The target was a steroid 5-alpha reductase C-terminal domain-containing protein from Herpotrichiellaceae, possibly a single domain of it: MAEKKKPLDLVRRGSYGSDLLGNTLLIGLRALDPLLQRHLLLHSPLPKLASKLGLPASPRPPVSGGPVSSVTGLTPYQTVIWAMSVGSAAKHIFWKLSTAREAVYPGAAVAISVFNTVFNSLNTLLYLASAENPTFFPPWSVYVGTALYVSGLLSETVSEVQRHYFKSDPKNQGKIYTGGLFSIARHVSYTGYSMWRAGYALAAGGPLWGVAIGGWFLWDFGARAVPVLDEYMTKKYGEQWVQVKREVPYALIPGIW

The starting binder was a nanobody of 119 residues: EVQLVESGGGVVQPGGSLRLSCAASGSFFRALLAAWYRQAPGKQRELVALITRNGDINSADSVKGRFTISRVNAKDTVYLQMNSLRPEDTALYYCYMILREDNGIVAYWGQGTLVTVSS

Computed backbone of the complex, before any changes:
Amino acid sequence: MAEKKKPLDLVRRGSYGSDLLGNTLLIGLRALDPLLQRHLLLHSPLPKLASKLGLPASPRPPVSGGPVSSVTGLTPYQTVIWAMSVGSAAKHIFWKLSTAREAVYPGAAVAISVFNTVFNSLNTLLYLASAENPTFFPPWSVYVGTALYVSGLLSETVSEVQRHYFKSDPKNQGKIYTGGLFSIARHVSYTGYSMWRAGYALAAGGPLWGVAIGGWFLWDFGARAVPVLDEYMTKKYGEQWVQVKREVPYALIPGIW
Amino acid sequence: EVQLVESGGGVVQPGGSLRLSCAASGSFFRALLAAWYRQAPGKQRELVALITRNGDINSADSVKGRFTISRVNAKDTVYLQMNSLRPEDTALYYCYMILREDNGIVAYWGQGTLVTVSS
Repeated sequence: MAEKKKPLDLVRRGSYGSDLLGNTLLIGLRALDPLLQRHLLLHSPLPKLASKLGLPASPRPPVSGGPVSSVTGLTPYQTVIWAMSVGSAAKHIFWKLSTAREAVYPGAAVAISVFNTVFNSLNTLLYLASAENPTFFPPWSVYVGTALYVSGLLSETVSEVQRHYFKSDPKNQGKIYTGGLFSIARHVSYTGYSMWRAGYALAAGGPLWGVAIGGWFLWDFGARAVPVLDEYMTKKYGEQWVQVKREVPYALIPGIW
Repeated sequence: EVQLVESGGGVVQPGGSLRLSCAASGSFFRALLAAWYRQAPGKQRELVALITRNGDINSADSVKGRFTISRVNAKDTVYLQMNSLRPEDTALYYCYMILREDNGIVAYWGQGTLVTVSS
């Protein structure tokens, strides 16, 4: 029996050449983000912003202790926060250059880049506003935050690379990948994404911010993205996808969800 | 690459019986799901019966009580016992299996075996 054709997918895909501007914008804007974060760390806008809004100027120092790097001008803690912005940008650029198959059109490239820069900037600004307040920003948050960030970023990246190489092999056409990190959860890359978002937020803004950001992304994936993708996969693969769900029963968190 | 081999089709009179069999190459792999589909001339392919790895069976209402699907776990071989055959059962019968391979889950179709029920 001949396979059913999906005419909408075949007719409406953008051409590779017409999206080159979008790819260049994405890479460029993501690469500029760490430069902005370093600038914000060195030249806090908070005193001027408070003045323009009519708020009392906070006398909090914009930087916390330790020797300043001769290369970057940042303290050790500031270097960790800045490095997280570098890592997030580098991971996204790596994804676009290595694993993504379709070019991103210019509007989407700007939206994705602005979204990420806004979250990174909120983390930097919250760090600047509260880094020396131990009630809301305990000293352990950088260690736990960094561990969560690194683990999440690696989990997302490794899982995506594993699936990419599996799908790139023509003998695997029509197969649904269940190996590597995808053997422990069907959407383990979403879990990794939520983890590094939470870790970055925890390191920069303390436990409340970490829980809020991590919780929000994890909830959005579990309540919205996973069901939407499940419907798409069921429509495309039918019983094959049902068997994948039986073999890898957890969507995000093994043993729980 | 795995290939599904059907056998047991043929011509039979109404009320007769046939037993279809299907084996996967590399038959010591255990299928996650095995099924029989059929396609009559001018009609869409339809599920006849399926059996899961756990032994759960689901059959089309039109064949319940007449057709029995079974599997031999040691060989990854699936059978369809077709009893009380009717002319409307005339179709090309396809074996279908979902296998776990290395790092993936994949579906395979057989080439089909013809069943003709006529006097």

The site combined a target loop, Gly174 to Gly179, with helical residues including Phe166, Glu239, Gln240, Gln243, Val244 and Glu247. The binder's CDR3 formed backbone hydrogen bonds with the loop and reached across to the helical surface, where CDR1 and CDR2 also made contact. Numbering is sequential along each chain, rather than by an antibody scheme.

Nothing here was measured: all structures and effects are predictions. Each trial mutated the template, meaning the best design so far, and was compared with it.

## Trial 1: I105M/V106M

In CDR3, Ile105 lay against the target's Thr178, Val244 and Glu247, and its backbone hydrogen-bonded to Ile176 and Gln240. Val106 rested on target Lys175. Per the model, I105M/V106M probably lowered affinity.

The old contacts survived, while Met105 also reached Gln243 and Met106 reached Gly174. These additions do not explain the loss, though flexible methionines may have braced the backbone less well than β-branched residues. The starting design remained the template.

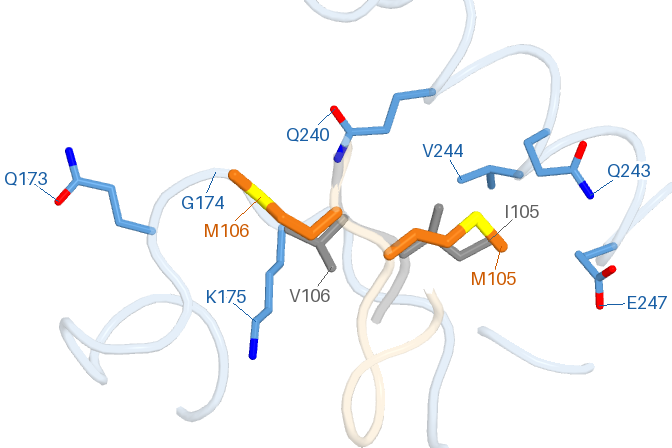
I105M/V106M near target Lys175, Gln240, Val244 and Glu247, with old side chains gray, new ones orange and target residues blue. The close-ups each come from a single predicted structure, whose polar contacts are dashed; some don't hold up in repeat predictions, and the text doesn't count them.

## Trial 2: I98Y/R100K

Ile98, in CDR3, sat against the target's Glu239, Gln240 and Gln243, and nearby Arg100 formed a salt bridge with target Glu247. Predicted affinity fell sharply after I98Y/R100K.

The model could not place this variant reliably. Tyrosine may have been too bulky against the helix, or lysine may have lacked arginine's reach, but the pair could not be separated. Neither was kept.

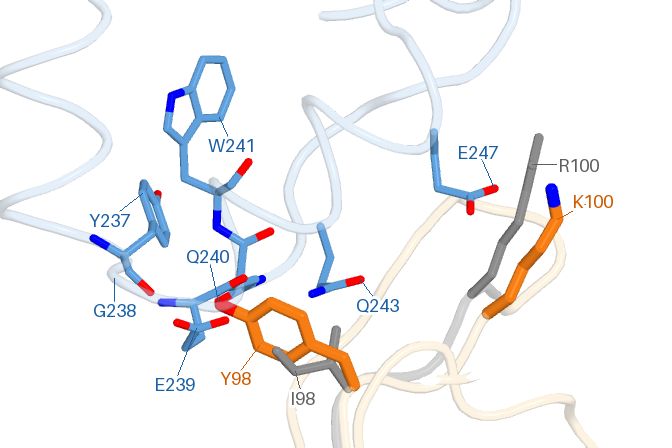
I98Y/R100K overlaid on the template's pose, near target Glu239, Gln240, Gln243 and Glu247.

## Trial 3: I98T/N103Y

Ile98 again gave up its place on the helix. Asn103, also in CDR3, touched the target's Phe166, Tyr177 and Gly179 and made backbone hydrogen bonds with Thr178 and Gly179. I98T/N103Y was computed to be strongly unfavorable.

No dependable pose emerged. Threonine put a hydroxyl into a nonpolar side chain's place, while tyrosine may have crowded the target loop. Either could have been responsible, and the template stood.

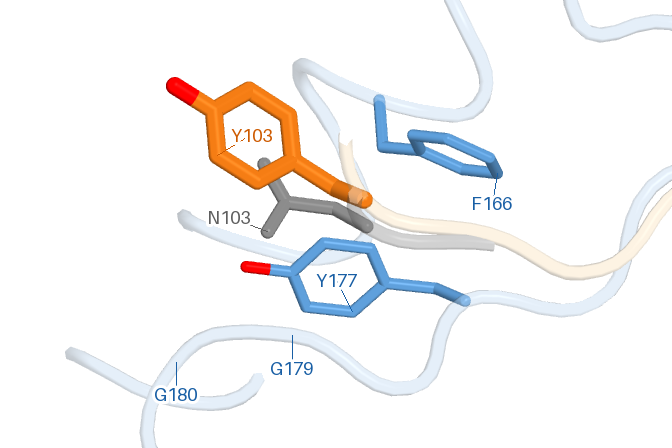
N103Y beside target Phe166, Tyr177 and Gly179.

## Trial 4: R53K/N103G

Arg53, in CDR2, formed a salt bridge with target Glu247, and Asn103 met the target loop through both side chain and backbone. Per the model, R53K/N103G probably boosted affinity.

Lys53 preserved the salt bridge. Gly103 gave up the side-chain packing but retained the backbone bonds to Thr178 and Gly179, suggesting that these were what mattered. Glycine may have eased the backbone into position, although the credit belonged to the pair. This variant became the template.

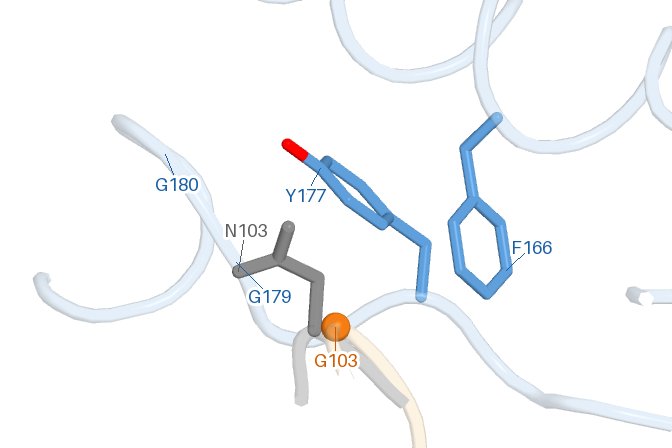
N103G beside target Phe166, Tyr177 and Gly179.

## Trial 5: I98K

This mutation acted alone on Ile98, which contacted the target's Glu239, Gln240 and Gln243. Relative to the template, modelled affinity decreased greatly.

The binder no longer had a credible pose, and the lysine was discarded. A nearby glutamate might seem to invite a positive charge, but position 98 probably needed compact packing against the carbon portions of these polar side chains.

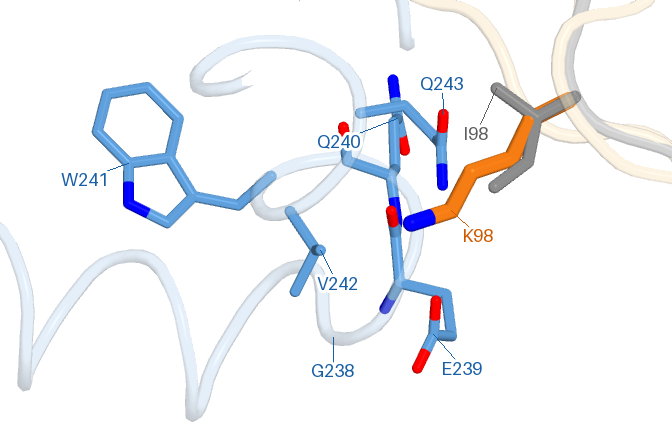
I98K overlaid on the template's pose, near target Glu239, Gln240 and Gln243.

## Trial 6: L32M/Y96R

Leu32, in CDR1, leaned on the target's Gln243 and Glu247, while Tyr96, at the base of CDR3, only grazed Glu239 and Gln240. The predicted effect of L32M/Y96R was unfavorable.

Met32 kept leucine's partners. Arg96 brushed Tyr237 as well but made no salt bridge with Glu239. Elsewhere, the binder's Lys53 lost its bridge to Glu247, which may account for the decline. The template was unchanged.

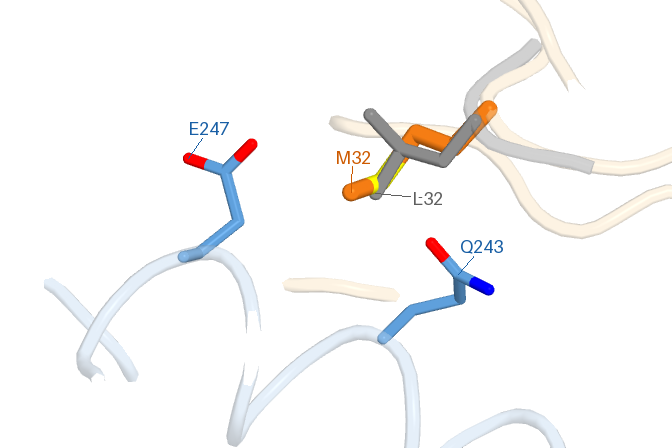
L32M beside target Gln243 and Glu247.

## Trial 7: G103N/I105L

Gly103 held the target's Thr178 and Gly179 through its backbone, and Ile105 packed against Thr178, Val244 and Glu247. Per the model, G103N/I105L probably lowered affinity by a wide margin.

The restored Asn103 touched Tyr177 and Gly179 and added a hydrogen bond with Thr178. Leu105 kept its backbone bonds and Val244 contact, but exchanged Thr178 and Glu247 for Gln243. Losing the side-chain link between loop and helix may have hurt, as may giving up glycine. Both mutations were dropped.

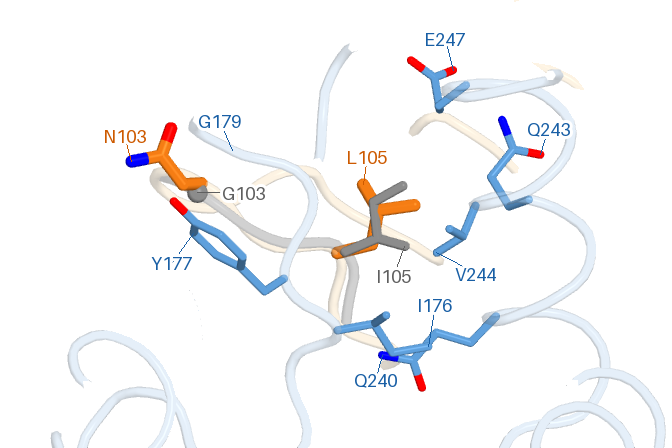
G103N/I105L near target Tyr177, Gly179, Gln243, Val244 and Glu247.

## Trial 8: D102S/A107M

These CDR3 residues made only glancing contact in the template, Asp102 with the target's Phe166 and Lys175, and Ala107 with Gln240. Computed affinity decreased steeply after D102S/A107M.

Ser102 stayed peripheral, also brushing Asn172, and Met107 packed more fully on Gln240. The contacts gave no clear reason for so large a loss, and the template was retained.

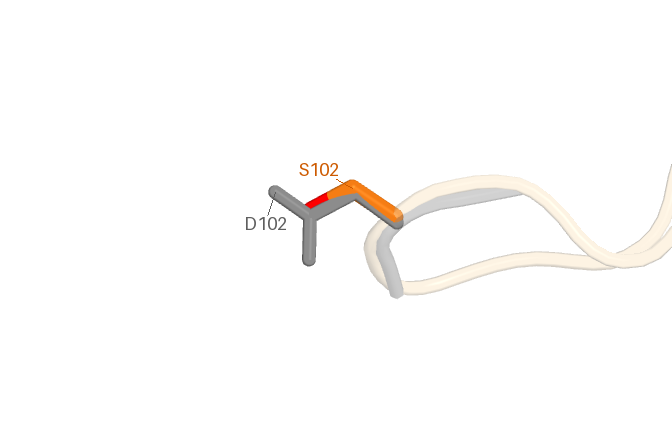
D102S, with no target residue close enough to be drawn.

## Trial 9: A31M/Y108E

Neither Ala31 in CDR1 nor Tyr108 in CDR3 had a persistent contact with the target. A31M/Y108E was predicted to be favorable.

The new residues also made no lasting contact, but the binder's Arg30 gained a salt bridge with target Glu247. The benefit was therefore probably indirect, perhaps through a shift in CDR1. Both mutations were carried into the new template.

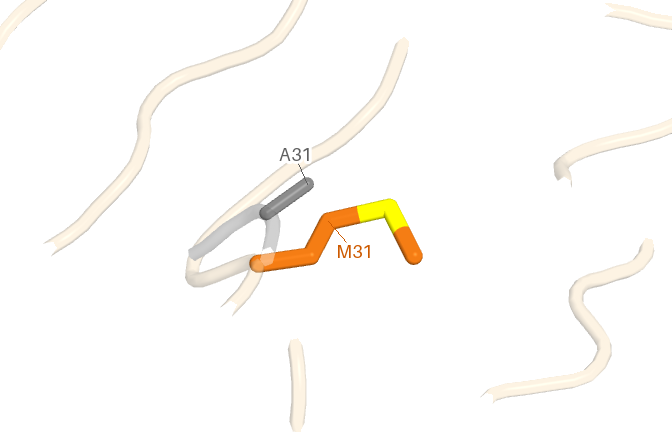
A31M, with no target residue within drawing range.

## Trial 10: V106I

Val106 rested against Lys175 in the target loop. Per the model, V106I probably did not alter affinity appreciably.

Ile106 kept that contact and extended to Gly174, while the binder's Arg100 lost its packing against Glu247. The changes may have offset each other, and the position seemed to tolerate either branched residue. Valine stayed.

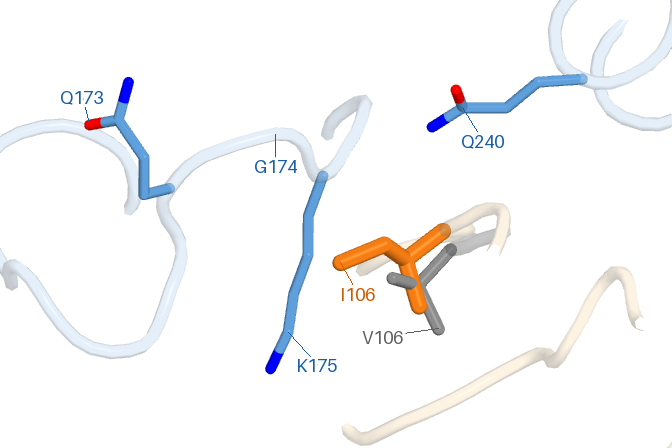
V106I beside target Gly174, Lys175 and Gln240.

## Trial 11: I98Y/G104R

Ile98 lay on the target's Glu239, Gln240 and Gln243, and Gly104, in CDR3, skimmed Phe166, Ile176 and Thr178. Against the template, predicted affinity dropped heavily after I98Y/G104R.

The model found no convincing arrangement of the complex. Tyrosine at 98 had now accompanied this result with different partners, although arginine could also have crowded the loop where glycine needed little room. The pair was set aside.

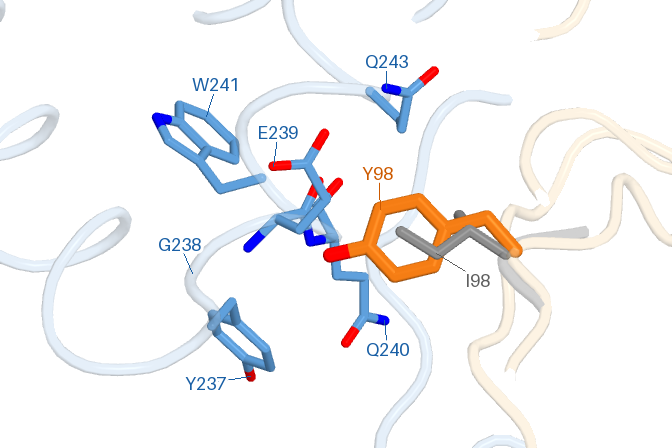
I98Y overlaid on the template's pose, near target Glu239, Gln240 and Gln243.

## Trial 12: L33I/D102Y

Leu33, in CDR1, packed against the target's Glu239 and Gln243, and Asp102 lightly touched Phe166. L33I/D102Y was modelled as unfavorable.

Ile33 met the same partners, and Tyr102 still only grazed Phe166, so the added ring found no real aromatic packing. These contacts left the decline unexplained, and the template stood.

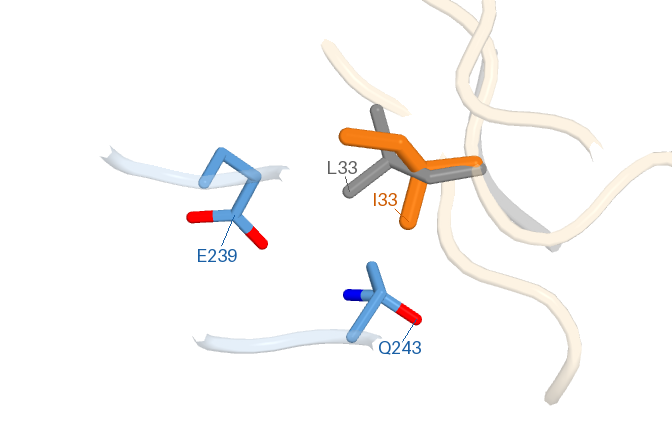
L33I beside target Glu239 and Gln243.

## Trial 13: R30K/I98Y

Arg30 formed the CDR1 salt bridge with target Glu247, while Ile98 contacted Glu239, Gln240 and Gln243. Per the model, R30K/I98Y probably weakened binding severely.

The pose was again uncertain, and neither mutation was kept. Every variant carrying Tyr98 had behaved this way, making its bulk the likelier cause and leaving the effect of Lys30 unknown.

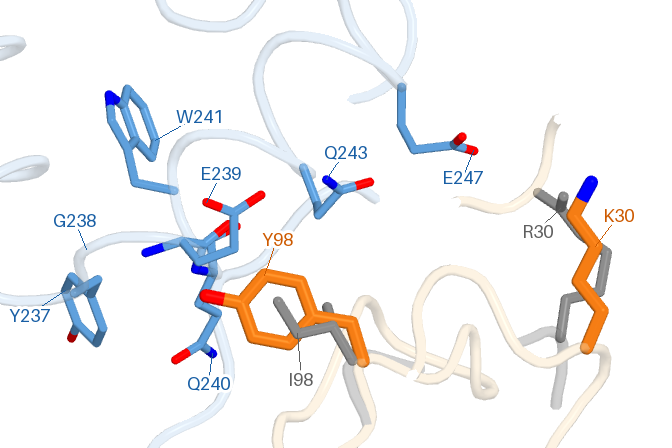
R30K/I98Y overlaid on the template's pose, near target Glu239, Gln240, Gln243 and Glu247.

## Trial 14: L32S/R100N

Leu32 covered the target's Gln243 and Glu247, and Arg100 both lay against Glu247 and paired with its charge. Expected affinity was far below the template's after L32S/R100N.

No reliable pose remained. Short, neutral replacements probably removed both nonpolar packing and charge attraction around the same glutamate. The template kept Leu32 and Arg100.

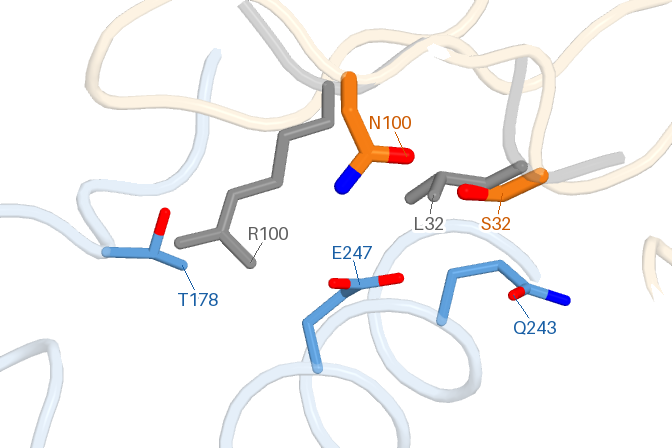
L32S/R100N near target Thr178, Gln243 and Glu247.

## Trial 15: I98V

Ile98, still against the target's Glu239, Gln240 and Gln243, was shortened by one carbon. I98V was computed to be favorable.

Val98 retained those partners, and the binder's Tyr96 now packed against Glu239. A smaller nonpolar side chain may have let the base of CDR3 settle closer to the helix. Threonine has a similar size, so its polarity or the accompanying N103Y might explain trial 3. The valine variant became the template.

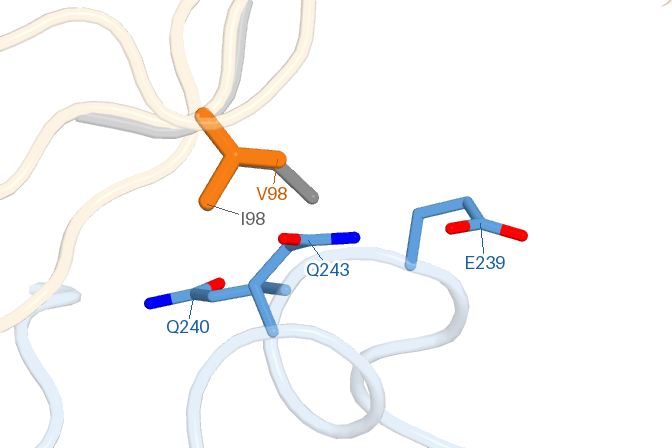
I98V beside target Glu239, Gln240 and Gln243, with the earlier binder overlaid on the variant's pose.

## Trial 16: R30Y/R100Q

Arg30 and Arg100 each formed a salt bridge with target Glu247. Per the model, R30Y/R100Q probably lowered affinity drastically.

The variant could not be positioned with confidence and was dropped. Tyrosine and glutamine can donate hydrogen bonds but carry no positive charge, so lost attraction to Glu247 was a plausible cause.

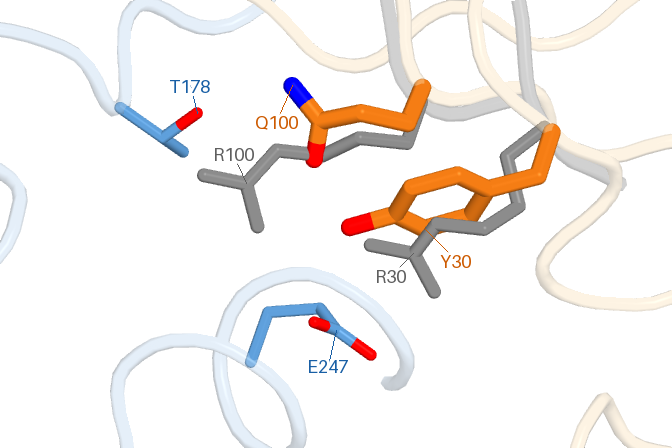
R30Y/R100Q near target Thr178 and Glu247.

## Trial 17: G104D/I105V

Gly104 skimmed the target's Phe166, Ile176, Tyr177 and Thr178. Ile105 packed on Thr178, Val244 and Glu247, with backbone bonds to Ile176 and Gln240. Predicted affinity decreased markedly after G104D/I105V.

No trustworthy pose was obtained. Aspartate may have disturbed the close approach to the loop, or valine may have been too short to span loop and helix. The template was retained.

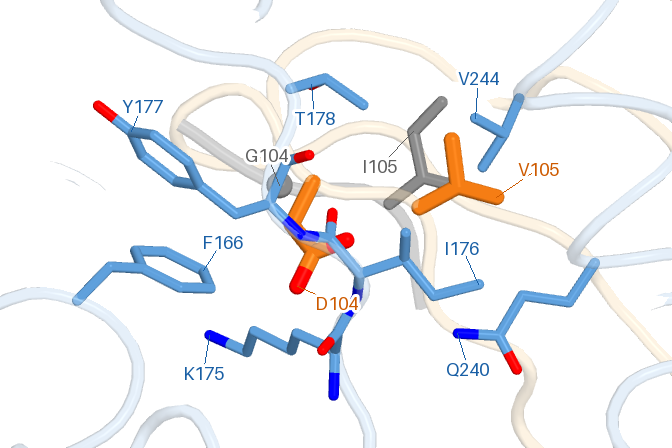
G104D/I105V overlaid on the template's pose, near target Phe166, Ile176, Thr178 and Val244.

## The final design

The best design came from trial 15 and carried A31M/R53K/I98V/N103G/Y108E. It had a confidently modelled interface and ranked far above the start in predicted binding.

Its sequence was: EVQLVESGGGVVQPGGSLRLSCAASGSFFRMLLAAWYRQAPGKQRELVALITKNGDINSADSVKGRFTISRVNAKDTVYLQMNSLRPEDTALYYCYMVLREDGGIVAEWGQGTLVTVSS

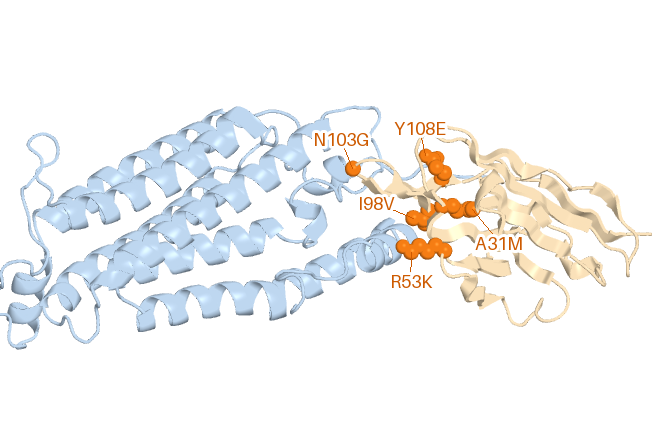
The whole final complex, with the target pale blue, the binder pale orange and side chains that differ from the start as orange spheres.

The predictions favored positive charge around target Glu247, supplied by the binder's Arg30, Lys53 and Arg100, along with Glu101 opposite target Lys175. On the helical surface of Glu239, Gln240 and Gln243, they favored packing by Leu32, Leu33, Tyr96, a small Ala107 and, most clearly, a compact nonpolar residue at 98, where valine outperformed isoleucine.

Along the target loop, the favored binder made backbone hydrogen bonds through Gly103 and Ile105, kept glycine at 104, and placed valine or isoleucine at 106. The side chain of Ile105 joined Thr178 to Val244 and Glu247.

The predictions argued against lysine or an aromatic ring at 98, neutralizing the charges around Glu247, and replacing Gly104 or Ile105, although only the lysine was tested alone. Extra contacts were an unreliable guide, since several variants gained them while losing predicted affinity.